Engineer: A phenylalanine on a strand marks this site on molybdopterin-guanine dinucleotide biosynthesis protein A from Chloroflexales. The binder is a nanobody, numbered sequentially along its chain.

The target is: MFARVQSVEPSDGQRVRVVFTTGEEREIDLSPYIATGPIFALVRTDPAFFRTVFVDGGTVAWPNGADIDPDVLYHGRTPPWAEATLYTEESRSR

The starting design is: QVQLQESGGGLVQPGGSLRLSCAASGTDSSLNQMGWYRQAPGKERELVASITSDDYIYYAESVEGRFTISRDNVKNTLYLQMNSLKPEDTAMYYCRDYSRNSWGQGTQVTVSS

A model of the two together, with the target as the first chain:
């Protein structure tokens, strides 16, 4: 199953709140995904630039062309407290 | 649904100035996160400047100090003031609305003696 991102909002630090097209909502630490690569330099080093994140064709993207594959995010690690945020009424039925 | 229309491009000598406009129209044309991009012949489209809904501004290194992005939320219009223009600034310039993933059709800027 290929997950796509429906919405993204920046939260604290290098974290984002993502709603996938599956309806699932998660808070995800992006630091592992932006740690390397020249295109991510501004994303990881400038907190205000990190906050410019948006959805581009189902991906999590930044204005300079950096993006993260939504399948990587969907199958990547999610910290336990971010999943607790997703443990609203919606998550218990799945 | 938003439509974006750029204007203000043209032919200018090196050292000159131009002001680009990007008028937003449609059912919900209020401006949020917006940006200017450019594409020169034989090159990939590149980010020139962007502005967030809370007014954080980013400039590409090649234009910082010479270009100024701004917007008028009453007129729903994005601007790019371009000063001290160089031949390297010659390109088709596009505005983008990030929240609606919409692009304008572009306006040509040509800097030539």
């Amino acid at each position: 199953m290929f997950a796509r991102v429906q919405s993204v909002e920046p939260s604290d630090g290098q974290r984002v709140r993502v709603v996938f097209t599956t309806g699932e909502e998660r808070e995800i630490d992006l630091s592992p995904y932006i740690a390397t690569g020249p295109i991510f330099a501004l994303v990881r080093t400038d907190p205000a630039f990190f906050r410019t994140v948006f959805v581009d064709g189902g991906t999590v993207a930044w204005p300079n062309g950096a993006d993260i594959d939504p399948d990587v995010l969907y199958h990547g690690r999610t910290p336990p407290w971010a999943e607790a945020t997703l443990y609203t009424e919606e998550s218990r039925s799945r | 649904q938003v439509q974006l229309q750029e204007s203000g491009g043209g032919l200018v000598q090196p050292g000159g100035s131009l002001r680009l406009s990007c008028a937003a129209s449609g059912t919900d044309s209020s401006l949020n996160q917006m940006g200017w991009y450019r594409q020169a012949p034989g090159k990939e489209r590149e980010l020139v400047a962007s502005i967030t809904s809370d007014d954080y501004i980013y400039y590409a290194e090649s234009v910082e100090g010479r270009f100024t992005i701004s917007r008028d939320n009453v007129k729903n219009t994005l601007y790019l003031q371009m000063n001290s223009l160089k031949p390297e600034d010659t390109a088709m310039y596009y505005c983008r609305d990030y929240s609606r993933n919409s692009w304008g059709q572009g306006t040509q800027v040509t800097v030539s003696s």

How do they meet?

Analyst: All structures and outcomes here are computed predictions, untested by experiment. That phenylalanine is target Phe54, and the binder's CDR3 Tyr98 rests against it and target Pro63. Binder Arg96 forms a salt bridge with target Asp56. In CDR1, Gln33 hydrogen-bonds to the backbone of target Thr52. In CDR2, the binder's own Thr52 touches that threonine, and Tyr58 lies against target Leu42 and Phe49. Framework Tyr37 and Leu47 meet target Pro63. This design is our first reference, meaning the best so far.

Engineer: Is predicted binding gained or reduced with Ser99→Arg in CDR3?

Analyst: Neither; it's about unchanged. Arginine offers length and positive charge, but like the serine it finds no lasting partner on the target in this variant. The reference keeps Ser99.

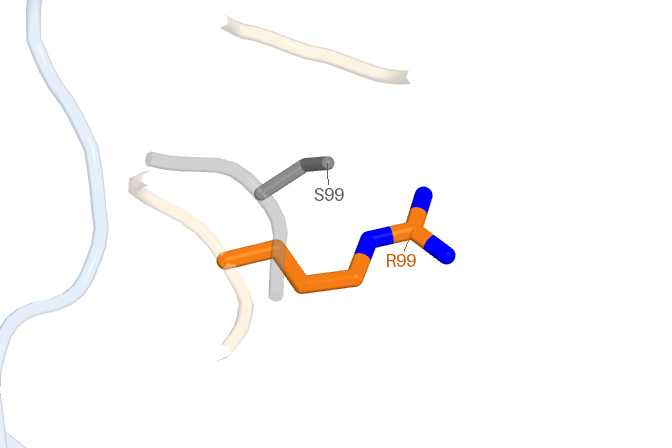
Ser99→Arg, with the old side chain gray and the new one orange; target residues, blue in close-ups, are too distant to appear here. Here and below, any dashes link polar atoms that lie close in one sampled model; the description keeps to bonds found in a majority of the models.

Engineer: Is the CDR2 variant Tyr56→Val an upgrade or a downgrade for binding?

Analyst: Neither; it's predicted to be a sideways move. The tyrosine only grazes target Arg51, while the valine sits against target Ala48. With so little contact to give up in this pose, a smaller side chain plausibly costs little. Tyr56 stays.

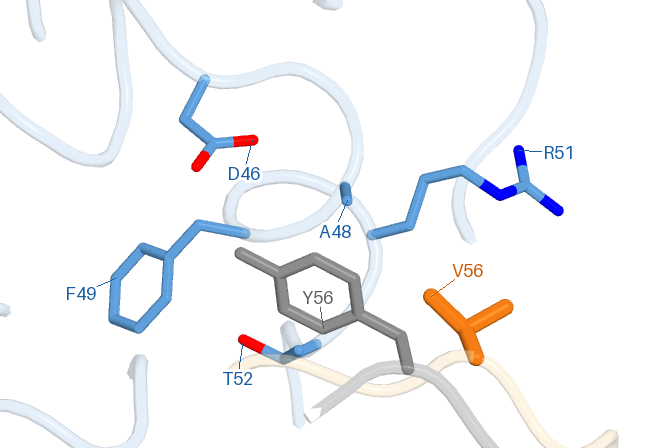
Tyr56→Val beside target Asp46, Ala48, Phe49, Arg51 and Thr52.

Engineer: If we swap in Ser50→Ile, also in CDR2, does the binder hold on any differently?

Analyst: Yes, it's predicted to hold on better. Serine hardly reaches target Pro63, whereas isoleucine nestles against target Phe49, Thr52 and Pro63. The larger, branched hydrocarbon probably covers a mostly nonpolar patch that serine leaves open. Ile50 enters the reference.

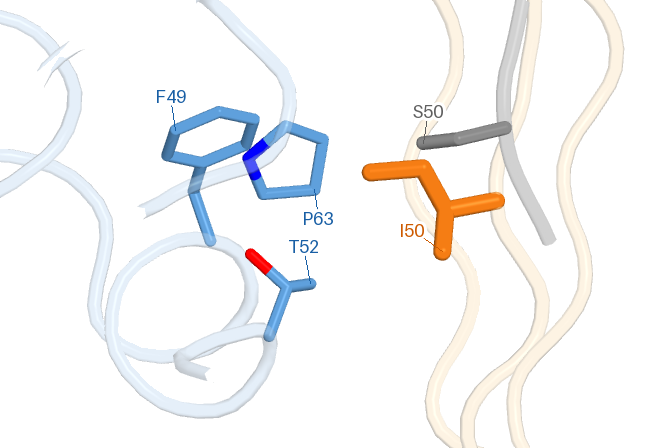
Ser50→Ile with target Phe49, Thr52 and Pro63.

Engineer: Is binding gained or reduced with Gln33→Leu in CDR1?

Analyst: Greatly reduced, by prediction. Glutamine lies against target Thr52 and hydrogen-bonds to its backbone, which leucine's side chain cannot do. That loss is a likely cause, though the variant has no reliable placement on the target to examine. Gln33 stays.

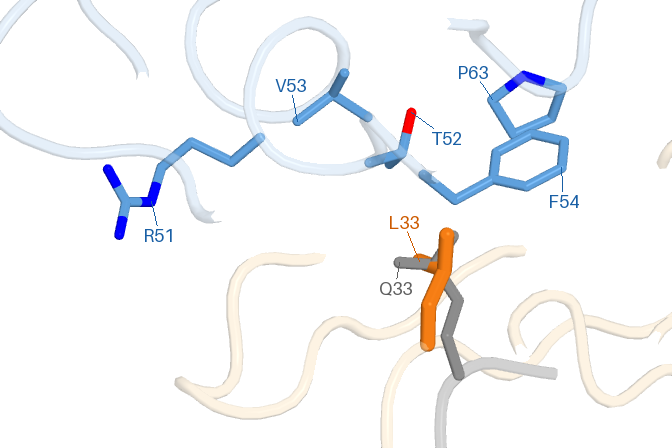
Gln33→Leu near target Arg51, Thr52, Val53, Phe54 and Pro63.

Engineer: For binding to the target, is Tyr98→Val in CDR3 an upgrade or a downgrade?

Analyst: A predicted downgrade. Tyrosine spans target Phe54 and Pro63, but valine reaches only Phe54. The salt bridge from binder Arg96 to target Asp56 also disappears. Valine seems too short for the gap, which may unsettle the neighbouring loop residues. The reference keeps Tyr98.

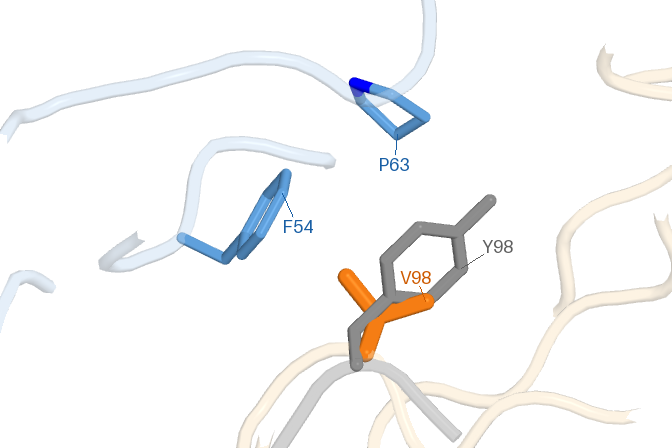
Tyr98→Val with target Phe54 and Pro63.

Engineer: If we combine Gln33→Leu, Ile50→Ser and Tyr98→Leu, does the binder hold on differently?

Analyst: Yes, it's predicted to lose much of its hold. The original residues cover target Phe49, Thr52, Phe54 and Pro63; the new contacts are too uncertain to read. Leu33 and Ser50 each fare worse than the residues they replace here, so this says little about Leu98. Nothing carries forward.

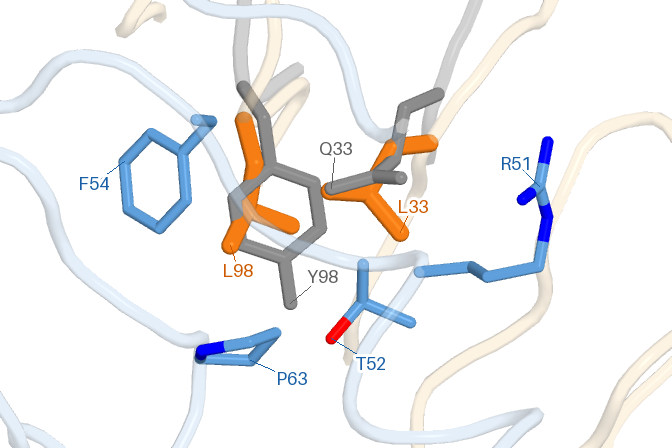
Gln33→Leu and Tyr98→Leu near target Arg51, Thr52, Phe54 and Pro63.

Engineer: Is binding gained or reduced with Tyr58→His in CDR2?

Analyst: Gained, in the prediction. Both rings lie against Leu42 and Phe49 on the target's helices, so the contacts don't explain the difference. The smaller ring may simply fit more comfortably. His58 joins Ile50 in the reference.

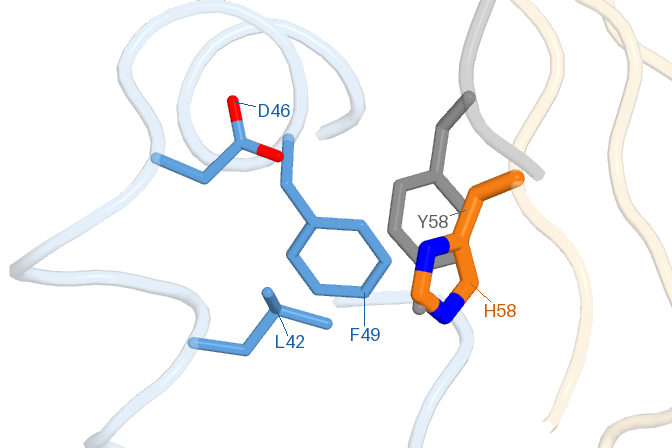
Tyr58→His beside target Leu42, Asp46 and Phe49.

Engineer: Is the variant with Ile50→Asp, His58→Arg and, in CDR3, Asn101→Thr an upgrade or a downgrade?

Analyst: A large predicted downgrade, with no dependable bound arrangement. In the reference, Ile50 meets target Thr52 and Pro63, His58 meets target Leu42 and Phe49, and Asn101 brushes target Asp56 and Gly57. Burying charges against those largely nonpolar CDR2 partners is probably costly, but no mutation is isolated. The reference stands.

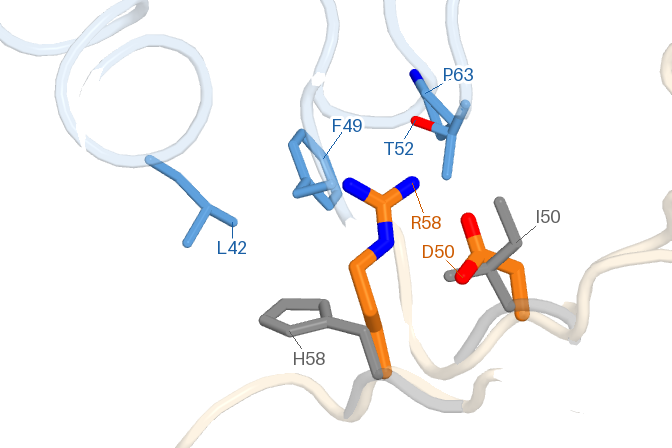
His58→Arg and Ile50→Asp, laid onto the reference pose, with target Leu42, Phe49, Thr52 and Pro63.

Engineer: With Tyr56→Glu, His58→Tyr and Tyr98→Trp swapped in, does the hold change?

Analyst: Yes, the modelled hold weakens sharply, and the variant can't be placed with confidence. In the current reference, Tyr56 hydrogen-bonds to target Asp46 and lies along Ala48, Phe49 and Thr52. Glutamate might repel that aspartate, tryptophan might crowd target Phe54 and Pro63, and Tyr58 undoes an earlier gain. The effects can't be separated, and none of the mutations is kept.

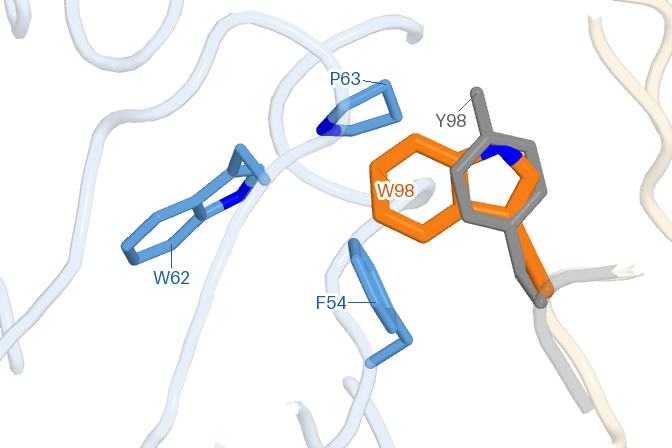
Tyr98→Trp, laid onto the reference pose, with target Phe54, Trp62 and Pro63.

Engineer: Now that the reference carries His58, is binding gained or reduced with Gln33→Leu?

Analyst: Predicted binding is again greatly reduced. This time the contacts are readable: leucine still touches target Thr52, but the backbone hydrogen bond is gone. That suggests glutamine's amide matters more than its bulk. Gln33 remains.

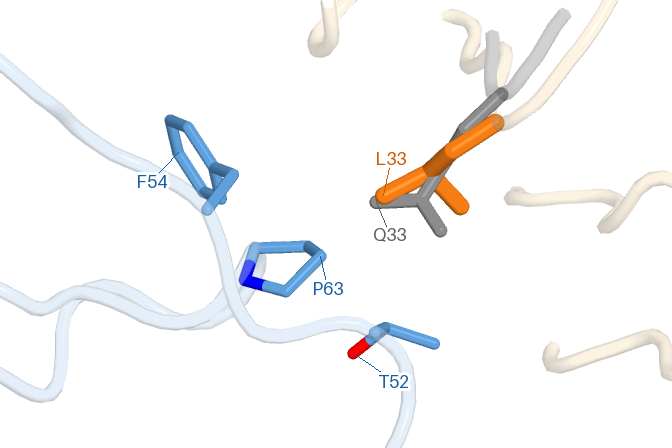
Gln33→Leu with target Thr52, Phe54 and Pro63.

Engineer: Is the CDR3 combination of Tyr98→Leu, Ser99→Arg and Asn101→Ser an upgrade or a downgrade?

Analyst: A predicted upgrade. Leu98 keeps the tyrosine's contacts with target Phe54 and Pro63. Where Ser99 has no steady partner, Arg99 forms a salt bridge with target Glu9, hydrogen-bonds to the backbone of target Val53 and leans on Phe54. Binder position 101 stays peripheral, skimming target Val55 instead of Asp56 and Gly57.

The arginine looks useful, yet alone in the starting design it makes no difference, so it may depend on its surroundings. The credit belongs to the combination, and all three mutations enter the reference.

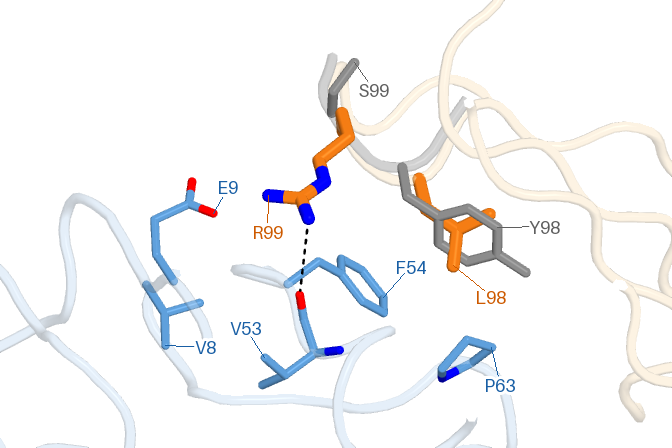
Tyr98→Leu and Ser99→Arg with target Val8, Glu9, Val53, Phe54 and Pro63.

Engineer: If we swap in Gln33→Met, Ile50→Asn and Leu98→Phe, does the binder hold on any differently?

Analyst: Yes, it's expected to hold far less well. Met33 touches target Thr52 and Phe54 but lacks the backbone hydrogen bond. Asn50 keeps target Pro63 and loses Thr52, while Phe98 has the same partners as leucine. Binder His58 also slips off target Leu42. These losses may add up, and the reference is unchanged.

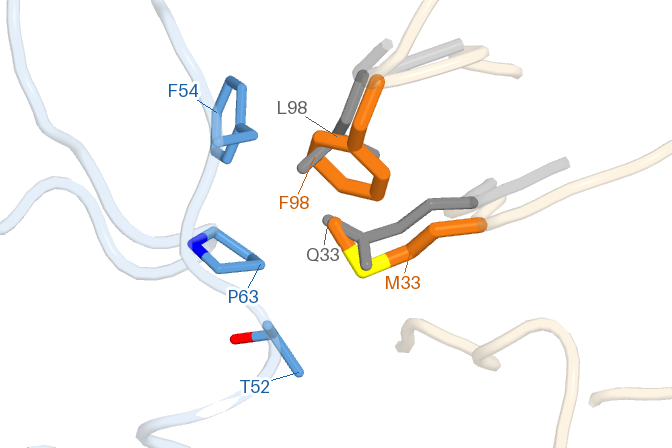
Gln33→Met and Leu98→Phe with target Thr52, Phe54 and Pro63.

Engineer: Is binding gained or reduced with Arg96→Asn in CDR3?

Analyst: Heavily reduced, the prediction says. Arginine lies against target Phe54 and pairs with the negative charge of target Asp56. Asparagine makes no lasting contact, presumably because it is both shorter and neutral. Arg96 stays.

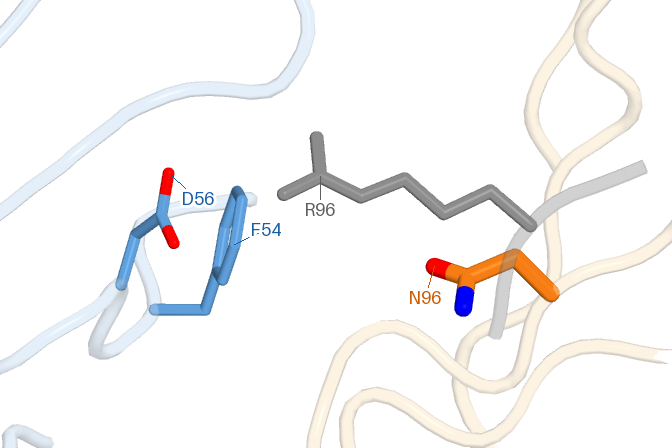
Arg96→Asn beside target Phe54 and Asp56.

Engineer: And is Arg96→Val an upgrade or a downgrade?

Analyst: A steep predicted downgrade, without a trustworthy pose. Valine can't form the salt bridge to target Asp56 and may not reach Phe54. Together with the asparagine result, this suggests the position needs length and positive charge. The reference keeps its arginine.

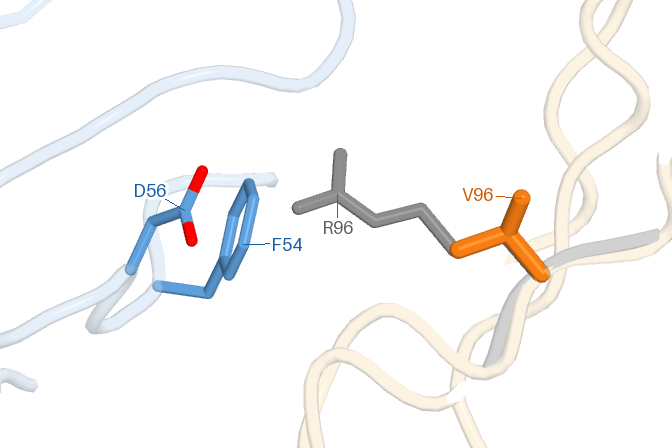
Arg96→Val, laid onto the reference pose, with target Phe54 and Asp56.

Engineer: Does the binder hold on differently with Ile50→Pro, Tyr56→Gly and His58→Phe, all in CDR2?

Analyst: Yes, its predicted hold is far weaker, and its placement is uncertain. The reference residues cover the target's helical patch and Pro63. Glycine removes the side chain that bonds to target Asp46, proline may distort the binder's backbone, and phenylalanine lacks histidine's polar nitrogens. Any of these could contribute, and none is adopted.

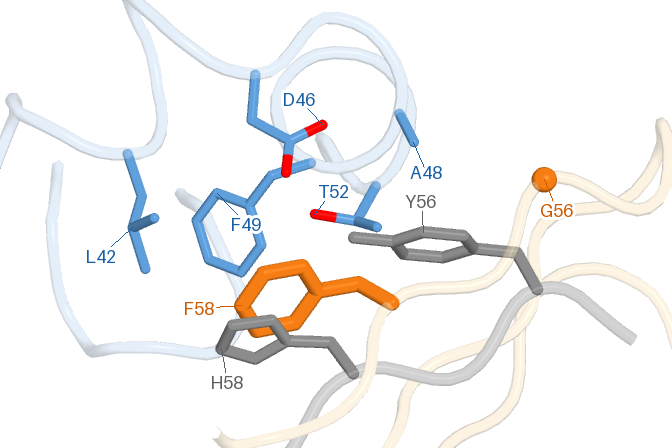
His58→Phe and Tyr56→Gly with target Leu42, Asp46, Ala48, Phe49 and Thr52.

Engineer: Is binding gained or reduced with Thr52→Val in the binder's CDR2?

Analyst: Greatly reduced in the prediction, despite the similar shapes. Either side chain only brushes the target's Thr52. However, binder Gln33 loses both its hydrogen bond and its packing there, and a new bond from binder Ser101 to the backbone of target Val55 doesn't compensate. The binder threonine's hydroxyl may help position Gln33. The threonine stays.

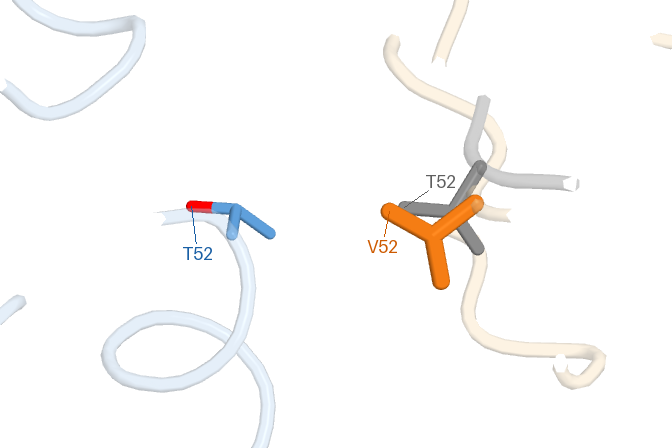
Binder Thr52→Val beside the target's Thr52.

Engineer: Is the variant with Ile50→Thr, Arg96→Glu and Leu98→Ile an upgrade or a downgrade?

Analyst: A large predicted downgrade, with no convincing pose. Glu96 would put a negative charge where arginine pairs with target Asp56. Thr50 offers target Thr52 and Pro63 less nonpolar surface, and Ile98 changes the branching beside target Phe54. Charge repulsion is a plausible cause, but it isn't isolated. The reference stands.

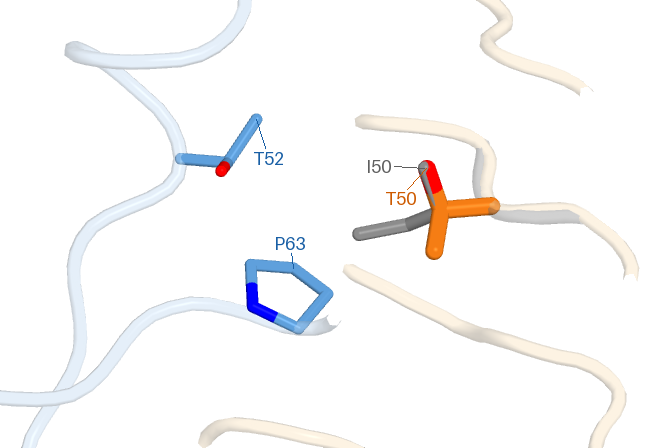
Ile50→Thr, laid onto the reference pose, with target Thr52 and Pro63.

Engineer: Which design comes out best overall?

Analyst: The one carrying Ser50→Ile, Tyr58→His, Tyr98→Leu, Ser99→Arg and Asn101→Ser. It is predicted to bind far better than the start, with moderate confidence in its modelled interface.

Its sequence is: QVQLQESGGGLVQPGGSLRLSCAASGTDSSLNQMGWYRQAPGKERELVAIITSDDYIHYAESVEGRFTISRDNVKNTLYLQMNSLKPEDTAMYYCRDLRRSSWGQGTQVTVSS

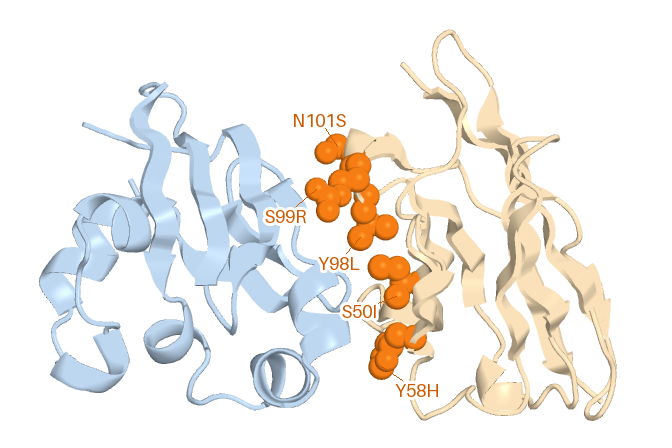
The final complex, with the target pale blue, the binder pale orange and side chains that differ from the start as orange spheres.

Engineer: So what does this target want from a binder?

Analyst: The predictions favor polar anchors around a nonpolar centre. The clearest anchors are binder Gln33, bonding to the backbone of target Thr52, and binder Arg96, pairing with target Asp56. The binder's Thr52 appears to support Gln33 indirectly.

In the centre, they favor isoleucine at binder position 50 and a side chain at 98 that spans target Phe54 and Pro63, with framework Tyr37 and Leu47 also meeting that proline. Leu98 does well alongside Ser101 and Arg99, which reaches target Glu9. Against the target's helices, histidine is preferred to tyrosine at binder position 58. Binder Tyr56 adds contacts there, though valine is tolerated in the starting design.

The predictions argue against removing the binder's amide at 33, its hydroxyl at 52 or its long, positive side chain at 96, and against shrinking 98 to valine. More tentatively, since those mutations come in groups, they disfavor charges, proline or glycine where CDR2 meets the target.